# Fitting a nanobody to holo-[acyl-carrier-protein] synthase

How does a binder grip a surface where small nonpolar patches lie among glutamates, glutamines and strand backbone? Burying a polar group costs it its water, so a binder must cover the greasy parts while leaving the polar ones satisfied. This is the challenge at our site on holo-[acyl-carrier-protein] synthase from Hydrogenovibrio crunogenus.

Target sequence: MIVGIGTDLVEIARIAALMTKRNEVFAKRILAQQELERFKQHGQPEKFLAKRWAAKEAISKALGTGFTQGVCFTDMIIGHTDQGQPLIELTGKTAEIAQQLGIENWSISISDEAHYAVAFVIAESRS

Starting nanobody: QVQLVESGGGLVQAGGTLKLSCAASGSISLIFAMAWYRQAPGKQRELVASIGFLDNIYYADSVKGRFTISKDNAENTLYLRMNSLKPEDTAVYYCKADAQYGYSTRGYWGQGTQVTVSS

Structure prediction before any mutation:
């Protein structure tokens, strides 16, 4: 059963502007520690961050909370399969809220082009 | 298809130590994160500790410095070493695994093991 869905569209230029002001600090507010190494190695860091921002905003929408009740960016980790497909790991208070909502399955798709990144997230309970 | 079996719970005096185990079987190569949760009577289930991508570890504030999460990949077993136990740690402890499931993530739960800490 679908508990929630979320989508978010992020303008890459907006992320680039935010990075220019406080590049390292801004990235650390969006990325979990495990994601920082991949960020440092990525050739297009603003695109990397824009995709993660869109993904994590979409997760917060699928939870139905936004970034309230202790739900935060750094509790959300976007991993990947061997084939490069995104996977969602939650920790901290965000994981507790997802458990309390009965969420047991996460699905995510992320796309980008020259100007935008988009993410779509589905949260499901056991049927 | 992941099965989780917890063990190592029991009765212990305050200040004591217990080591919980969670044996994983089935599609274990698809697991990318594991965690311990606990649920005390009349309370919501709470996250205690986790190991996720790149073996990153999280601890709840209430257990930091007292509990240690670890895993043995050769035995496919998750551990929780609980030191300096308090009556407030009394709960059923659950093992959880997050696994790749097709193009999505699926959570799997064990049956739980009771930990009781007497004053």
């Amino acid at each position: 059963m679908i508990v929630g869905i979320g989508t978010d569209l992020v303008e890459i230029a907006r992320i680039a502007a935010l990075m220019t002001k406080r590049n390292e600090v801004f990235a650390k507010r969006i990325l979990a520690q495990q994601e920082l190494e991949r960020f440092k190695q990525h050739g297009q860091p603003e695109k990397f961050l824009a995709k993660r921002w869109a993904a994590k905003e979409a997760i917060s929408k699928a939870l139905g909370t936004g970034f309230t009740q202790g739900v935060c960016f750094t509790d959300m980790i976007i991993g990947h399969t061997d084939q490069g497909q995104p996977l969602i790991e939650l920790t901290g208070k965000t994981a507790e809220i997802a458990q309390q909502l009965g969420i047991e399955n996460w699905s995510i798709s992320i796309s980008d082009e020259a100007h935008y990144a988009v993410a779509f997230v589905i949260a499901e309970s056991r049927s | 298809q992941v099965q989780l079996v917890e063990s190592g719970g029991g009765l212990v005096q305050a200040g004591g130590t217990l080591k919980l185990s969670c044996a994983a079987s089935g599609s274990i190569s698809l697991i990318f994160a594991m965690a311990w949760y606990r649920q005390a009577p009349g309370k919501q289930r709470e996250l205690v500790a986790s190991i996720g991508f790149l073996d990153n570890i999280y601890y709840a504030d209430s257990v930091k410095g007292r509990f240690t999460i670890s895993k043995d990949n050769a035995e496919n077993t998750l551990y929780l070493r609980m030191n300096s136990l308090k009556p407030e740690d009394t709960a059923v402890y659950y093992c959880k695994a997050d696994a790749q499931y097709g193009y999505s993530t699926r959570g799997y739960w064990g049956q739980g093991t009771q930990v009781t800490v007497s004053s």

Every structure and binding effect described here is computed rather than measured. Numbering is sequential along each chain, with no antibody scheme applied. Each step makes one mutation in the current lead, the best design so far.

## Step 1: Lysine in place of Arg106

Problem: The binder's Arg106, in CDR3, rests against target Asn105 and hydrogen-bonds to it, but lies near the similarly charged target Arg126. What happens with lysine?

Solution: Predicted affinity is lower, and arginine stays. Lysine still touches Asn105 but loses the hydrogen bond, and bonds to target Gln34 and Arg126 vanish elsewhere. Positive charge alone apparently cannot replace arginine's broad guanidinium group.

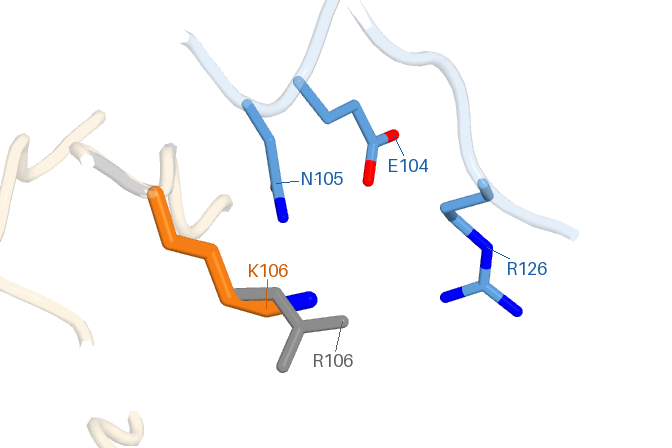
Lysine (orange) in place of Arg106 (gray), with target Glu104, Asn105 and Arg126 (blue). Throughout, dashed lines are the polar contacts of just the one model drawn; the text follows the consensus of the predictions, so the two can differ.

## Step 2: Isoleucine in place of Phe53

Problem: In CDR2, Phe53 covers target Ile77, Gly79, Leu87 and Glu89, with a backbone hydrogen bond to Glu89. How does isoleucine compare?

Solution: It comes out far behind in the prediction and is dropped. No reliable binding arrangement emerges. Perhaps a side chain that branches right beside the backbone fits poorly here.

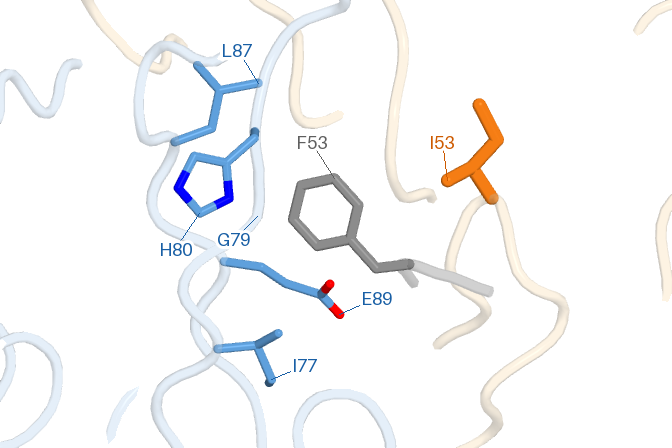
Isoleucine in place of Phe53, overlaid on the earlier pose, with target Ile77, Gly79, Leu87 and Glu89.

## Step 3: Alanine in place of Ser50

Problem: Ser50 of CDR2 only grazes target Thr91. What follows when alanine removes its hydroxyl?

Solution: Predicted affinity is much lower, so serine remains. The complex cannot be modelled with confidence, and such a light contact hardly explains the loss. The hydroxyl may support local hydrogen bonding.

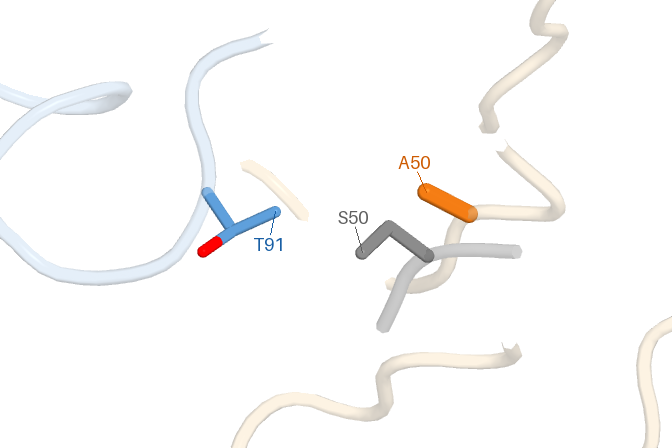
Alanine in place of Ser50, with target Thr91.

## Step 4: Alanine in place of Asp98

Problem: Asp98, in CDR3, has no consistent contact with the target. Does exchanging it for alanine matter?

Solution: The variant comes out ahead in the prediction and becomes the current lead. Alanine makes no lasting contact either, and hydrogen bonds to target Gln100 and Arg126 disappear, so contacts do not explain the gain. Shedding a negative charge might suit this glutamate-rich site.

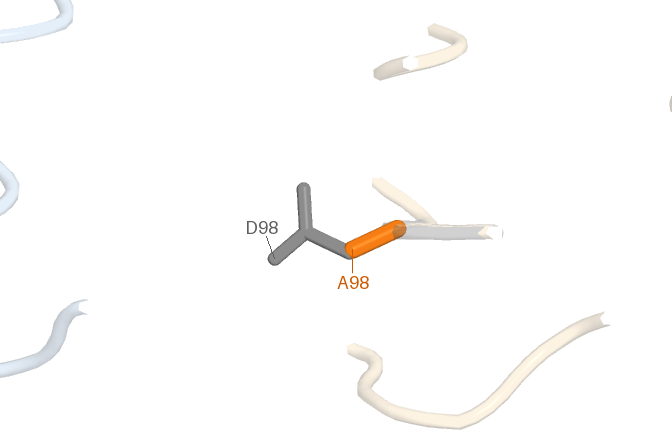
Alanine in place of Asp98, with no target residue near enough to draw.

## Step 5: Glycine in place of Asn56

Problem: Asn56 of CDR2 leans on target Gln34 and hydrogen-bonds to it. What does removing the side chain do?

Solution: Predicted affinity is higher, and Gly56 joins Ala98 in the current lead. Glycine scarcely reaches Gln34. Binder Gln44 regains its hydrogen bond to target Gln100, while target Thr91 gains contact with binder Tyr58 and loses a bond to binder Ser50. Glycine's backbone freedom may let the loop turn with less strain.

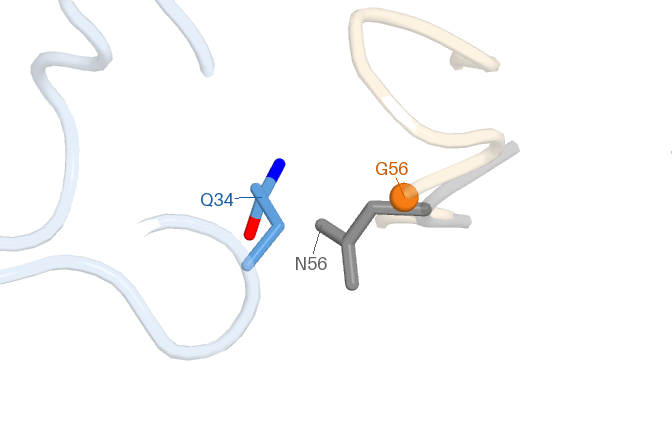
Glycine in place of Asn56, with target Gln34.

## Step 6: Glutamine in place of Phe53

Problem: The binder's Phe53 still lies across target Ile77, Gly79, Leu87 and Glu89. How does polar glutamine fare there?

Solution: Predicted affinity is about the same, and phenylalanine stays. Glutamine gives up the packing but keeps the backbone bond and adds another hydrogen bond to Glu89. Elsewhere, bonds form to target Thr91 and Ile88, while one to target Gln100 and some packing by binder Leu47 are lost. The gains plausibly offset the losses.

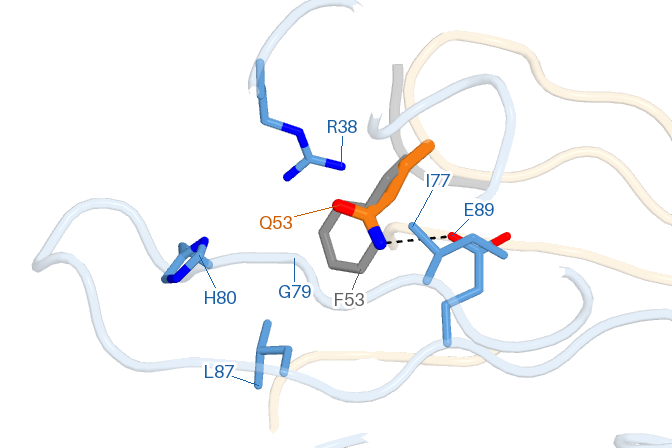
Glutamine in place of Phe53, with target Arg38, Ile77, Gly79, Leu87 and Glu89.

## Step 7: Valine in place of Tyr58

Problem: Tyr58 of CDR2 sits against Thr91 and Gly92 in a target loop. What is the effect of valine?

Solution: It comes out behind in the prediction and is set aside. Valine touches Thr91 alone, probably being too short to span both residues.

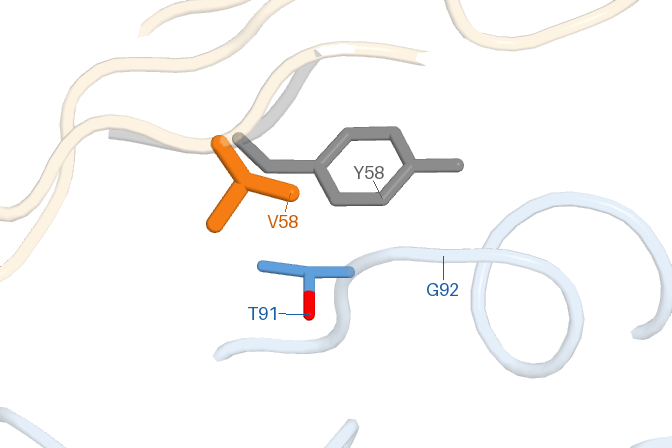
Valine in place of Tyr58, with target Thr91 and Gly92.

## Step 8: Asparagine in place of Arg106

Problem: The binder's Arg106 now touches both target Asn105 and the positively charged target Arg126. What does neutral asparagine bring?

Solution: Predicted affinity is far lower, and arginine is retained. There is no dependable model of the new contacts. Arginine's reach and packing may be worth more than any relief from repulsion.

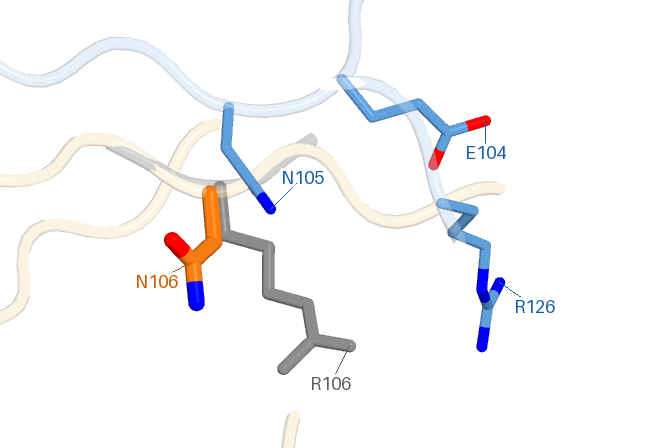
Asparagine in place of Arg106, with target Glu104, Asn105 and Arg126.

## Step 9: Serine in place of Leu30

Problem: Leu30, in CDR1, makes no persistent target contact. What if it becomes a small, polar serine?

Solution: The two come out about level in the prediction, and leucine stays. Serine finds no regular partner either, suggesting that this position contributes little to the interface.

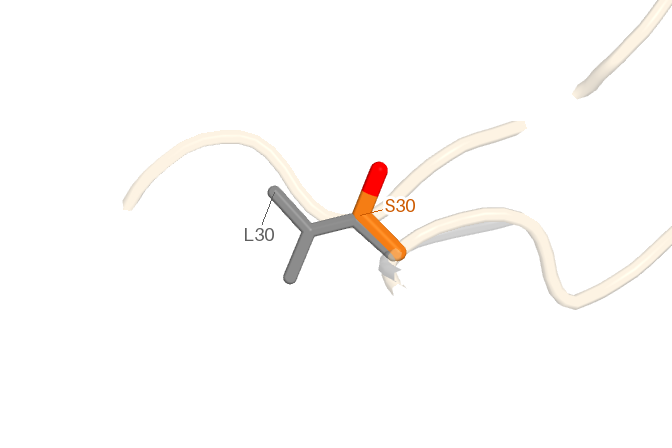
Serine in place of Leu30, with no target residue near enough to draw.

## Step 10: Aspartate in place of Ser50

Problem: The binder's Ser50 lightly brushes target Thr91. How is a larger, charged aspartate received?

Solution: This mutation falls far behind in the prediction and is discarded. The nanobody's placement becomes uncertain. A carboxylate may be costly to bury here, particularly near target Glu89, and the alanine result suggests that both small size and a hydroxyl matter.

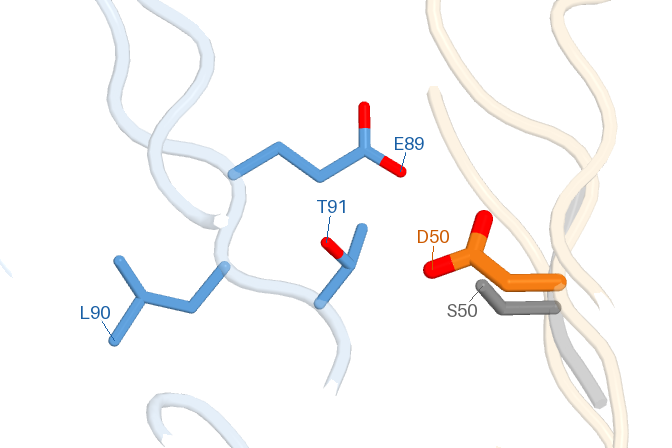
Aspartate in place of Ser50, with target Glu89, Leu90 and Thr91.

## Step 11: Arginine in place of Phe32

Problem: Phe32 of CDR1 lies along target Leu87, Ile88 and Glu89. What comes of trading its ring for arginine?

Solution: Predicted affinity is essentially unchanged, so Phe32 remains. Arginine only skims Leu87, and some packing elsewhere is lost. However, binder Phe53 gains contact with target Ile78 and Ile88, and binder Ser50 bonds to target Thr91. The neighbours seem to compensate.

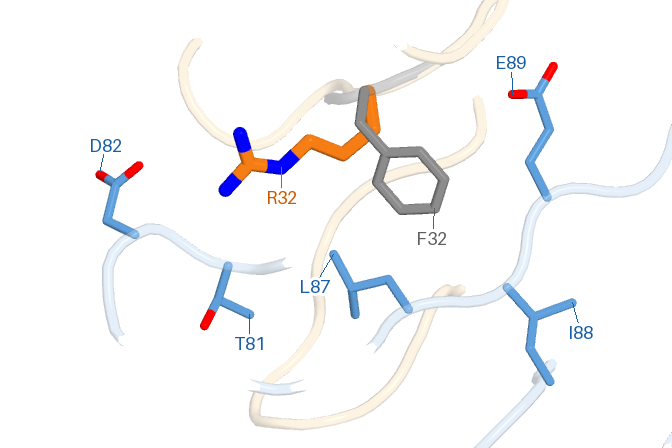
Arginine in place of Phe32, with target Asp82, Leu87, Ile88 and Glu89.

## Step 12: Threonine in place of Ser104

Problem: Ser104 of CDR3 touches target Ser107. What does threonine's extra methyl group change?

Solution: The prediction is roughly a tie, and serine is kept. Threonine hydrogen-bonds to Ser107, and binder Gln100 meets target Leu87. The new bond may merely replace one with water.

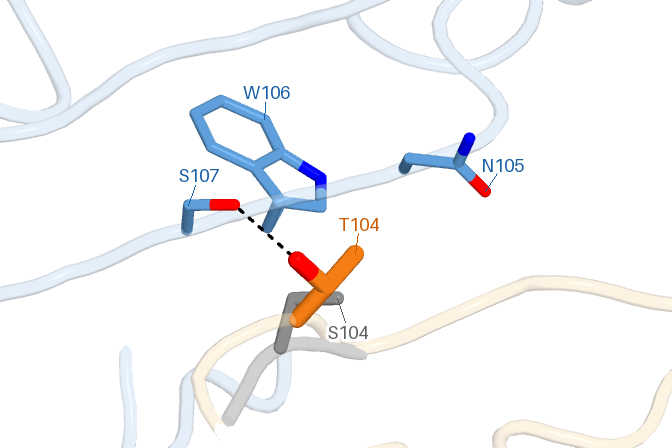
Threonine in place of Ser104, with target Asn105, Trp106 and Ser107.

## Step 13: Leucine in place of Phe53

Problem: The ring of binder Phe53 contacts target Ile77, Gly79, Leu87 and Glu89. Where does leucine rank?

Solution: Predicted affinity is higher, and Leu53 enters the current lead. It preserves those contacts and the backbone bond to Glu89. Binder Leu54 now reaches target Glu35, and binder Thr105 adds a hydrogen bond to the backbone of target Trp106, though binder Phe32 and Leu47 lose some packing. Leucine branches farther from the backbone than isoleucine and is smaller than phenylalanine, so it may fill the patch while letting nearby residues settle.

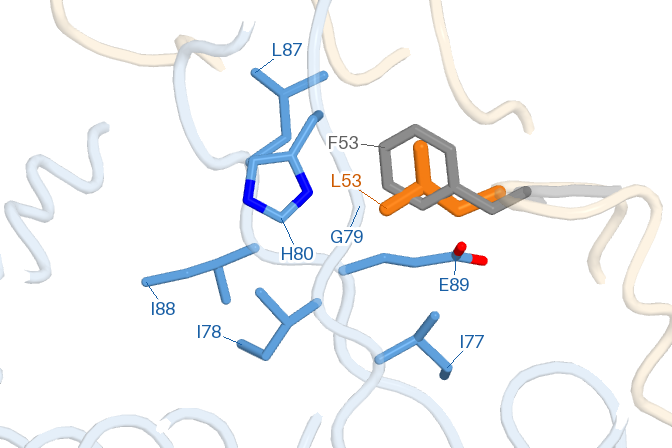
Leucine in place of Phe53, with target Ile77, Gly79, Leu87 and Glu89.

## Step 14: Methionine in place of Tyr58

Problem: The binder's Tyr58 spans target Thr91 and Gly92. How does long, flexible methionine perform?

Solution: It comes out far behind in the prediction, leaving tyrosine in place. Like valine, it touches only Thr91. Binder Leu47 also loses its packing against target Glu96, and binder Thr105 loses its added bond. A flat ring seems to cover this loop in a way that length alone cannot.

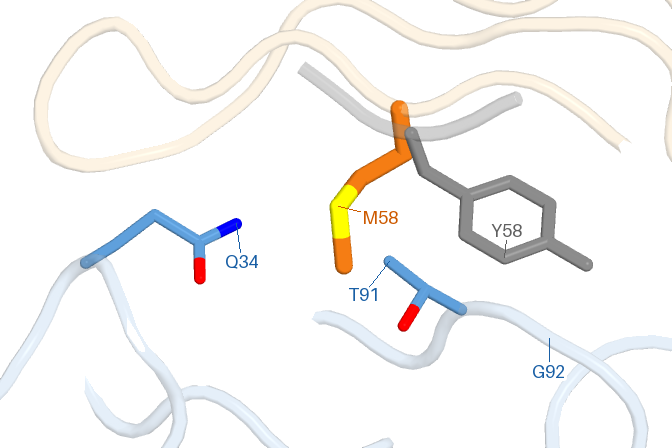
Methionine in place of Tyr58, with target Gln34, Thr91 and Gly92.

## Step 15: Leucine in place of Gly56

Problem: The binder's Gly56 makes only glancing contact with target Gln34. What happens when leucine occupies the position?

Solution: Predicted affinity is much lower, and glycine stays. Leucine meets target Gln33 and Gln34, and some contacts return elsewhere, but binder Leu53 loses target Ile77, Gly79 and Leu87. The added bulk probably levers CDR2 away from a more valuable patch.

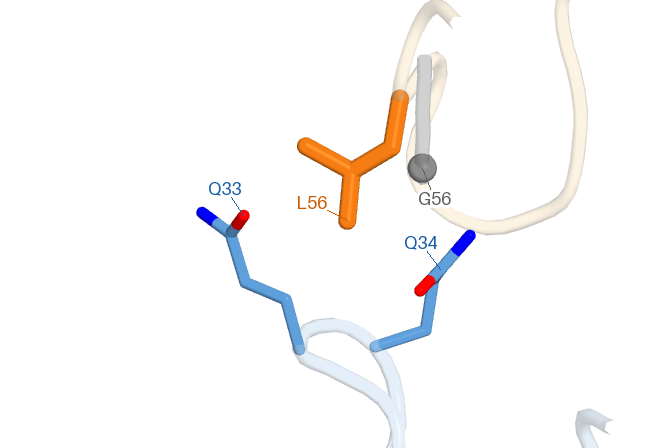
Leucine in place of Gly56, with target Gln33 and Gln34.

## What this target wants from a binder

The best design carries alanine in place of Asp98, glycine in place of Asn56 and leucine in place of Phe53. Its predicted affinity is far higher than the starting nanobody's, and its interface is modelled with confidence.

Final sequence: QVQLVESGGGLVQAGGTLKLSCAASGSISLIFAMAWYRQAPGKQRELVASIGLLDGIYYADSVKGRFTISKDNAENTLYLRMNSLKPEDTAVYYCKAAAQYGYSTRGYWGQGTQVTVSS

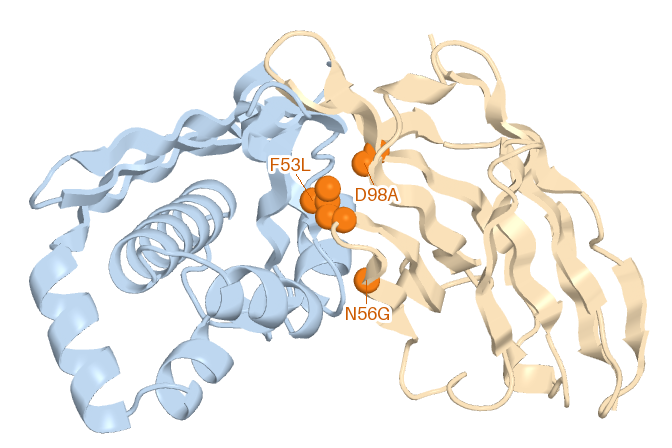
The final complex, with the target pale blue, the binder pale orange and the side chains that differ from the start as orange spheres.

In CDR2, the predictions favor leucine at 53 against target Ile77, Gly79, Leu87 and Glu89, and tyrosine's ring at 58 over target Thr91 and Gly92. Beside them they prefer a small hydroxyl-bearing serine at 50 and glycine at 56. In CDR3, they favor arginine at 106, against target Asn105, and alanine over aspartate at 98.

The modelled interface also rests on positions left untested. Binder Thr105 and Gly107 pair backbone to backbone with target Trp106 and Glu104. In the framework, Tyr37, Arg45 and Trp109 gather around target Gln99, while Leu47 meets target Thr91 and Glu96.

The predictions tolerate the mutations tried at binder positions 30, 32 and 104, as well as glutamine at 53. They argue against isoleucine at 53, alanine or aspartate at 50, bulky leucine at 56, valine or methionine at 58, and lysine or asparagine at 106.